User: Which surface of the target does this nanobody cover?

The target is Shufflon protein B from Enterobacteriaceae: MATAQATGWRFPGATATCPTGKRVTGGGGICTSRTGYIWLTRSFPSANNSWSAACDTTEDQNGSITVYAICQ

The starting nanobody is: QVQLQESGGGLVQPGSSLRLSCAASGFTFSDYYMHWVRQAPGKGPEWVSIINWEGDEINYATSVKGRFSISRDNPSKTLYLQMNSLRPEDSAVYYCARTDPFRSFSKEELLRKYRGQGTQVTVSS

Modelled complex:
């Protein structure tokens, strides 16, 4: 399983990429914020070997995302 | 070379409408989220609106919600802002900006770094 983490203003997003020679077979993301008020807005396979996701805090605040790619 | 060019600004009376356009070139327009940002004289810049790739997720700053409508036309690589019921406090230079939805960014990067050249909107009697 590959992971990627990021923090950003209101719309944090990230891409998790599988190791060379493996393909993505699934994925997901978890969104966190100081208030807990945050939504996962996108989650999808963005390439043969990558999963991408993004959040929205809906407010003028930072949020964090961890993206997971299940690789085979 | 990435270029964003805003147009459609002008001098109008309170209560009027304007439609801003943003012409994009030098990148795959449909791969990016688009924003409107504005900056009034003597004030810091303010985020106005966001639209995703397909236009099915849209958000606004509370100060413009219900009056402004963001849209995009991916074939023509153009972003729009329909501004209705304009008020003097809407007077500002309006900028479009792009963000990669798979990369995080700071508020400062959006409001100052990723934006175009701007178009002036002045609302006064």
């Amino acid at each position: 399983m590959a992971t990627a983490q990021a923090t950003g203003w209101r719309f944090p997003g990230a891409t998790a990429t599988c190791p060379t020679g493996k393909r993505v077979t699934g994925g997901g993301g978890i969104c966190t914020s100081r208030t807990g008020y945050i939504w996962l807005t996108r989650s999808f396979p963005s390439a043969n070997n990558s999963w991408s996701a993004a959040c929205d805090t809906t407010e003028d605040q930072n949020g964090s995302i961890t993206v997971y790619a299940i690789c085979q | 070379q990435v270029q964003l060019q805003e147009s459609g600004g002008g001098l109008v009376q309170p209560g009027s409408s304007l439609r801003l356009s943003c012409a994009a070139s030098g990148f795959t327009f449909s791969d990016y989220y688009m924003h409107w940002v504005r900056q009034a004289p003597g004030k810091g810049p303010e985020w106005v609106s966001i639209i995703n790739w397909e236009g099915d997720e849209i958000n606004y700053a509370t100060s413009v919600k219900g009056r402004f409508s963001i849209s995009r036309d991916n074939p023509s690589k153009t972003l729009y802002l329909q501004m209705n019921s304009l008020r003097p406090e809407d007077s500002a230079v309006y900028y479009c900006a792009r963000t990669d939805p798979f990369r995080s960014f700071s508020k400062e990067e959006l409001l100052r770094k990723y934006r175009g050249q701007g178009t002036q909107v002045t609302v006064s009697s």

Advisor: It covers several strands and adjoining loops, including the target's W9 to G13 stretch and a patch formed by R42, F44 and D56. Numbering is sequential along each chain, not an antibody scheme. All structures and outcomes here are computed predictions, untested by experiment.

User: Does I50P represent an improvement in binding?

Advisor: No, predicted binding is about the same. In CDR2, proline rests against target F11 as isoleucine does. Binder Y33 and I58 gain contact with F11 while binder W47 loses it, so the shifts may offset each other. The start remains the working design.

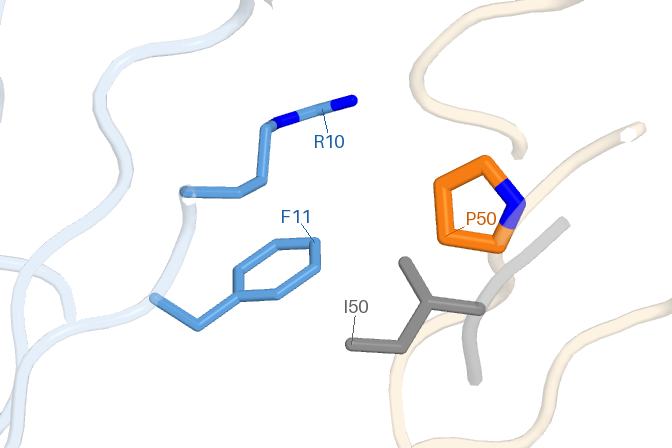
I50P beside target R10 and F11, with the old side chain gray, the new one orange and target residues blue. In every panel, a dashed line is a polar contact in that particular model; only those that persist from model to model count as bonds in the text.

User: Would N59G+S104M bind less well than the working design?

Advisor: Yes, less well, by prediction. Binder N59 in CDR2 hydrogen-bonds to target D56, and S104 in CDR3 to the backbone of target G13. The variant cannot be placed reliably on the target, so its contacts offer no explanation.

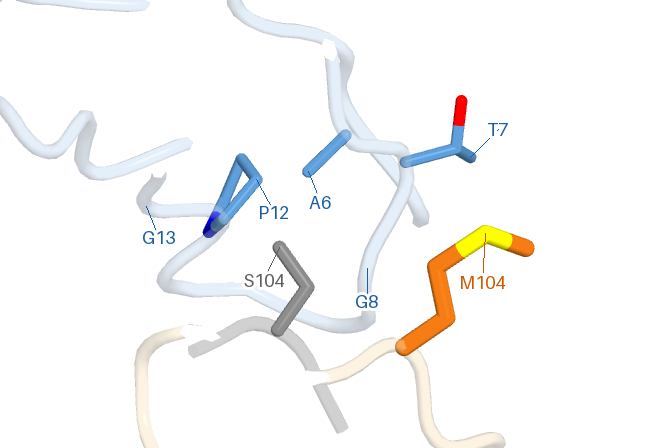
S104M near target T7, P12 and G13.

User: Would H35M+S104Q help or hurt the interaction?

Advisor: It is predicted to hurt. The pair replaces a CDR1 histidine lying against target F11 and the same CDR3 serine. Again the modelled arrangement is uncertain, and neither replacement can be blamed alone.

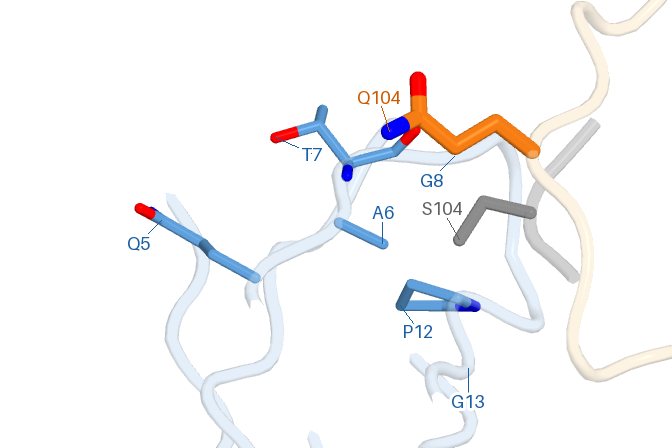
S104Q near target Q5, P12 and G13.

User: Weaker or stronger: the binder with D56Q+S106K?

Advisor: Neither, as modelled, so the start stays. Binder D56 in CDR2 gives up its salt bridge to target R42, while CDR3 position 106 only grazes target W9 either way. Binder E57 now leans on R42, which may compensate.

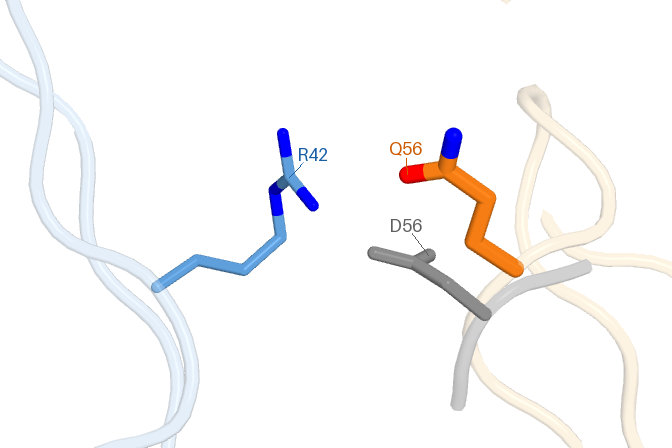
Binder D56Q beside target R42.

User: Is W53D+E57R an improvement?

Advisor: Yes, a large predicted improvement, and it becomes the working design. In CDR2, position 53 trades tryptophan's contact with target F44 for a salt bridge to target R42. Position 57, previously just brushing target T41 and R42, forms a salt bridge to target D56. Complementing both target charges probably explains the gain, though this step cannot divide the credit.

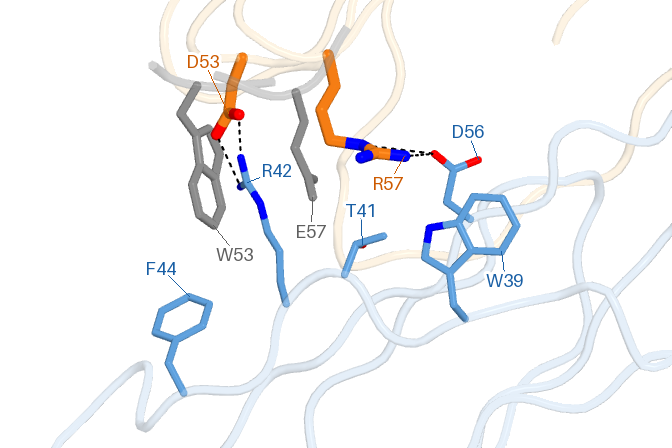
W53D+E57R among target T41, R42, F44 and D56.

User: Would adding N52Y+F105M make it bind less well?

Advisor: No, it is expected to bind better, and both replacements carry forward. In CDR2, N52 hardly reaches target R42, whereas tyrosine lies against target T41 and R42 and hydrogen-bonds to T41 and target D56. In CDR3, M105 keeps the backbone hydrogen bond to target W9 but lacks phenylalanine's contact with target F11. The tyrosine's gains may outweigh that loss.

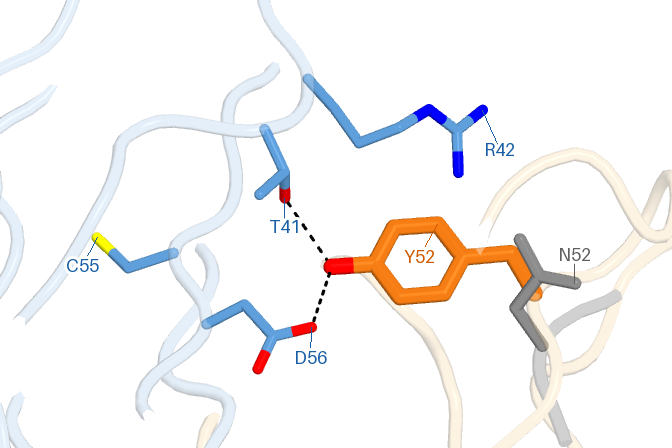
N52Y beside target T41, R42 and D56.

User: Does R57L+L110I help or hurt?

Advisor: It hurts predicted binding. Leucine at 57 still meets target T41 but has no charge to pair with target D56. In CDR3, isoleucine at 110 keeps contact with target W9 and loses target F11. Either loss could matter.

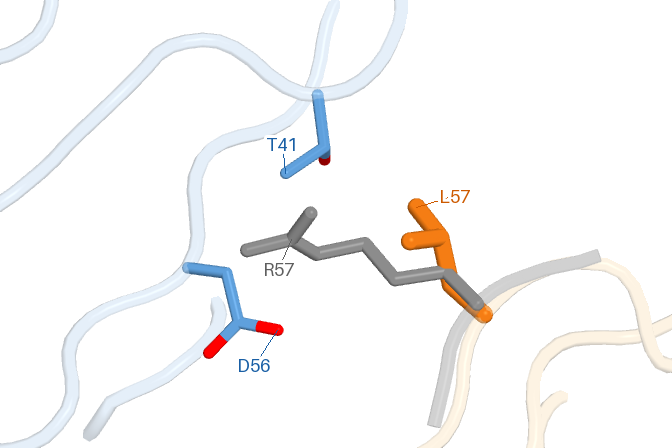
R57L beside target T41 and D56.

User: Is the binder weaker or stronger with R103L+S104N?

Advisor: Weaker, in the prediction. Binder R103 only skims target G13, and leucine makes no lasting contact. N104 reaches target T7 and still hydrogen-bonds to G13, but serine's backbone-to-backbone bond there disappears, as does binder R57's salt bridge. CDR3 may be sitting less snugly.

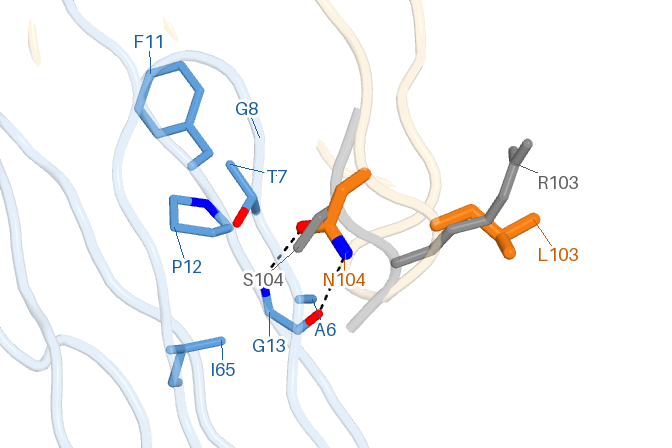
R103L+S104N near target T7, P12 and G13.

User: Does Y33Q improve binding?

Advisor: No, it is a large predicted regression. This CDR1 tyrosine only lightly touches target R42 and A54, and glutamine still brushes R42. However, binder Y52 and R57 lose their bonds to target D56, and binder F102 loses contact with target A53. The ring may therefore hold its neighbours in position.

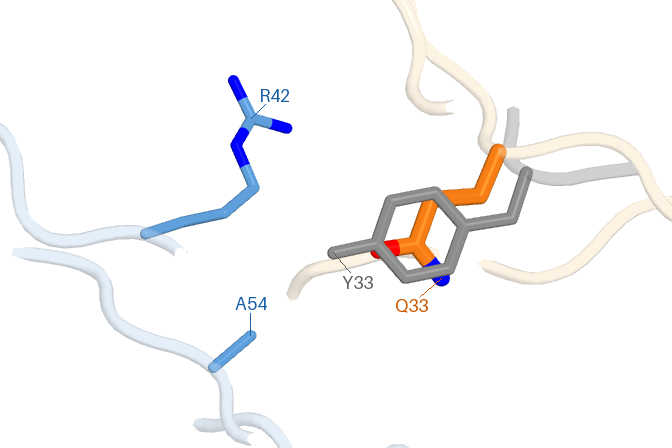
Y33Q near target R42 and A54.

User: Would R57P+L110I bind less well?

Advisor: Yes, the model has it binding less well. Proline loses both of arginine's partners, target T41 and D56, while binder I110 again misses target F11. Both steps that replace R57 so far include L110I, so their separate costs are unknown.

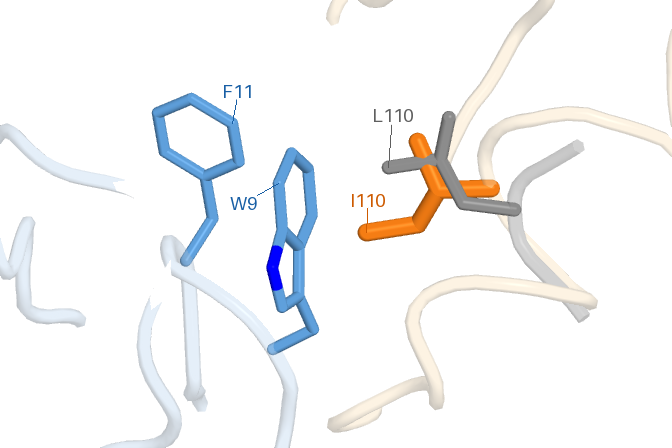
L110I beside target W9 and F11.

User: Would M105Y help or hurt?

Advisor: It is predicted to help, and it joins the working design. Both residues make the same backbone hydrogen bond to target W9. Elsewhere in CDR3, F102 regains a backbone bond to target A14 that was lost with N52Y+F105M, and L111 settles against W9. An aromatic ring here may help shape the loop.

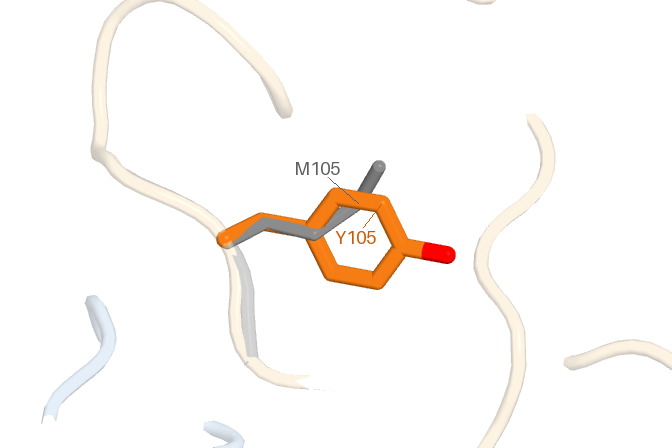
M105Y, with no target residue close enough to be drawn.

User: Weaker or stronger with I50P+S104V?

Advisor: Much weaker, as computed. Binder P50 retains contact with target F11. V104 touches target A6, T7, G8 and P12 but loses serine's hydrogen bonds to target G13, and binder R57's salt bridge and F102's backbone bond also go. Since I50P alone changes little in the starting design, valine is the likelier cause.

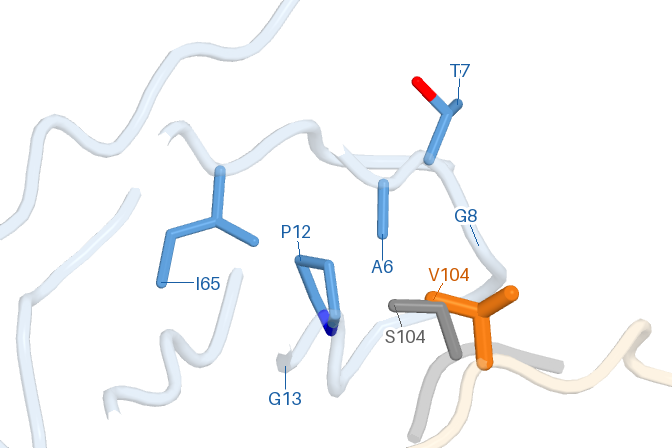
S104V among target A6, T7, G8, P12 and G13.

User: Does S104K+L111V represent an improvement?

Advisor: No, a large regression is predicted. Lysine reaches target A6 but gives up serine's contacts with target P12 and G13, while the shorter valine at 111 no longer holds against target W9. Binder Y52 and R57 also lose their bonds to target D56, suggesting a disturbance that spreads beyond CDR3.

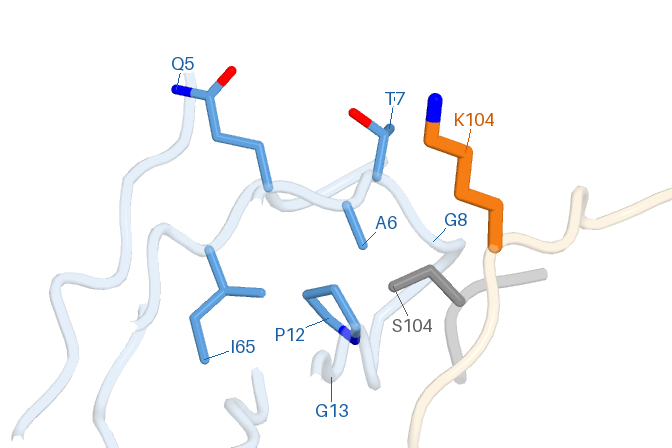
S104K near target A6, P12 and G13.

User: Would D53Y+R57Y bind less well than the working design?

Advisor: Yes, far less well, according to the prediction. Binder Y53 rests on target R42, and Y57 hydrogen-bonds to target W39 and D56, but both original salt bridges are gone. Binder F102 also loses its backbone bond to target A14. Neutral rings seem poor substitutes for complementary charges at this patch.

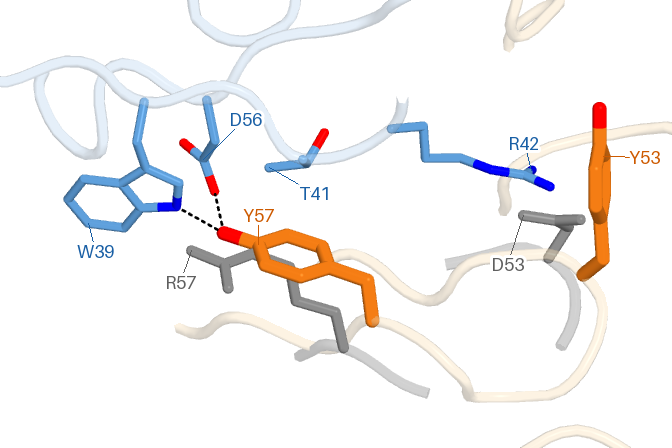
D53Y+R57Y among target W39, T41, R42 and D56.

User: Does Y52L help or hurt the interaction?

Advisor: It is expected to hurt. Leucine only grazes target R42, losing tyrosine's close fit and its hydrogen bonds to target T41 and D56. This single replacement isolates the value of binder Y52, which probably lies in its reach and its hydroxyl group.

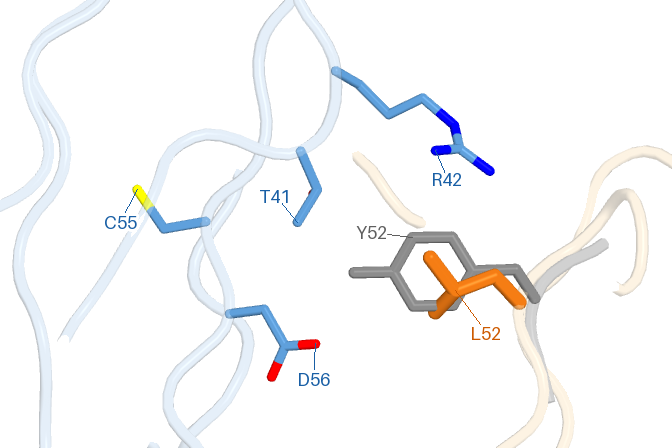
Y52L beside target T41, R42 and D56.

User: Weaker or stronger: the binder with P101N+S106W?

Advisor: Much weaker, in the model. In CDR3, P101 lightly touches target G13, A53 and A54, and asparagine is similarly marginal near target R42 and A54. Binder S106 skims target W9, whereas tryptophan lies against target T7 and N62. These contacts do not explain the drop, though losing proline's rigidity or adding bulk might alter the loop.

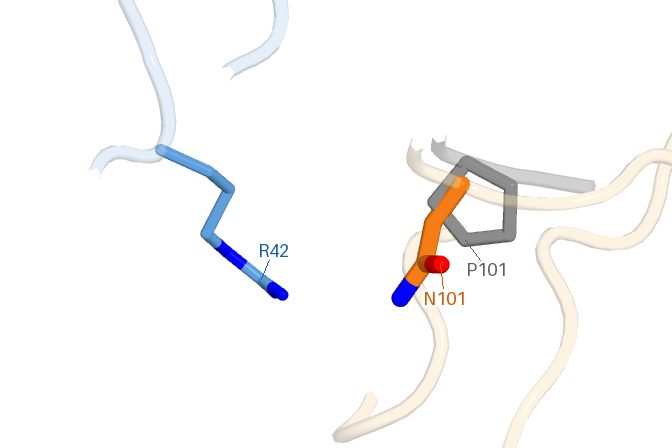
P101N near target R42.

User: Which design comes out best overall?

Advisor: The working design carrying N52Y+W53D+E57R+F105Y, with position 105 reached by way of methionine. It is predicted to bind far better than the start, and its interface is modelled with confidence.

Its sequence is: QVQLQESGGGLVQPGSSLRLSCAASGFTFSDYYMHWVRQAPGKGPEWVSIIYDEGDRINYATSVKGRFSISRDNPSKTLYLQMNSLRPEDSAVYYCARTDPFRSYSKEELLRKYRGQGTQVTVSS

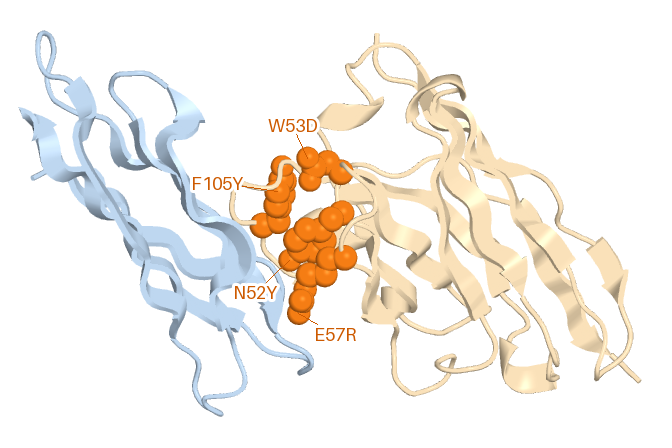
The whole final complex, with the target pale blue, the binder pale orange and side chains that differ from the start as orange spheres.

User: What does this target want from a binder?

Advisor: The predictions favor complementary charges in CDR2, with aspartate at 53 facing target R42 and arginine at 57 facing target D56. Beside them, tyrosine at 52 both packs and hydrogen-bonds. The binder's own D56 appears more dispensable, at least in the starting design.

In CDR3, they favor backbone hydrogen bonds from binder F102, S104 and Y105 to target A14, G13 and W9, respectively, with a small serine at 104 and tyrosine over methionine at 105. Binder H35, W47, I50, L110 and L111 give target W9 and F11 a largely hydrophobic cover, while binder K107 pairs with target D60.

They argue against neutralizing binder 53 and 57 together, removing the rings of Y33 or Y52, or introducing P101N+S106W. Every variant with a larger residue at 104 also fares worse, although each carries a second replacement. Extra contact area does not appear to make up for lost backbone bonds and charge pairs.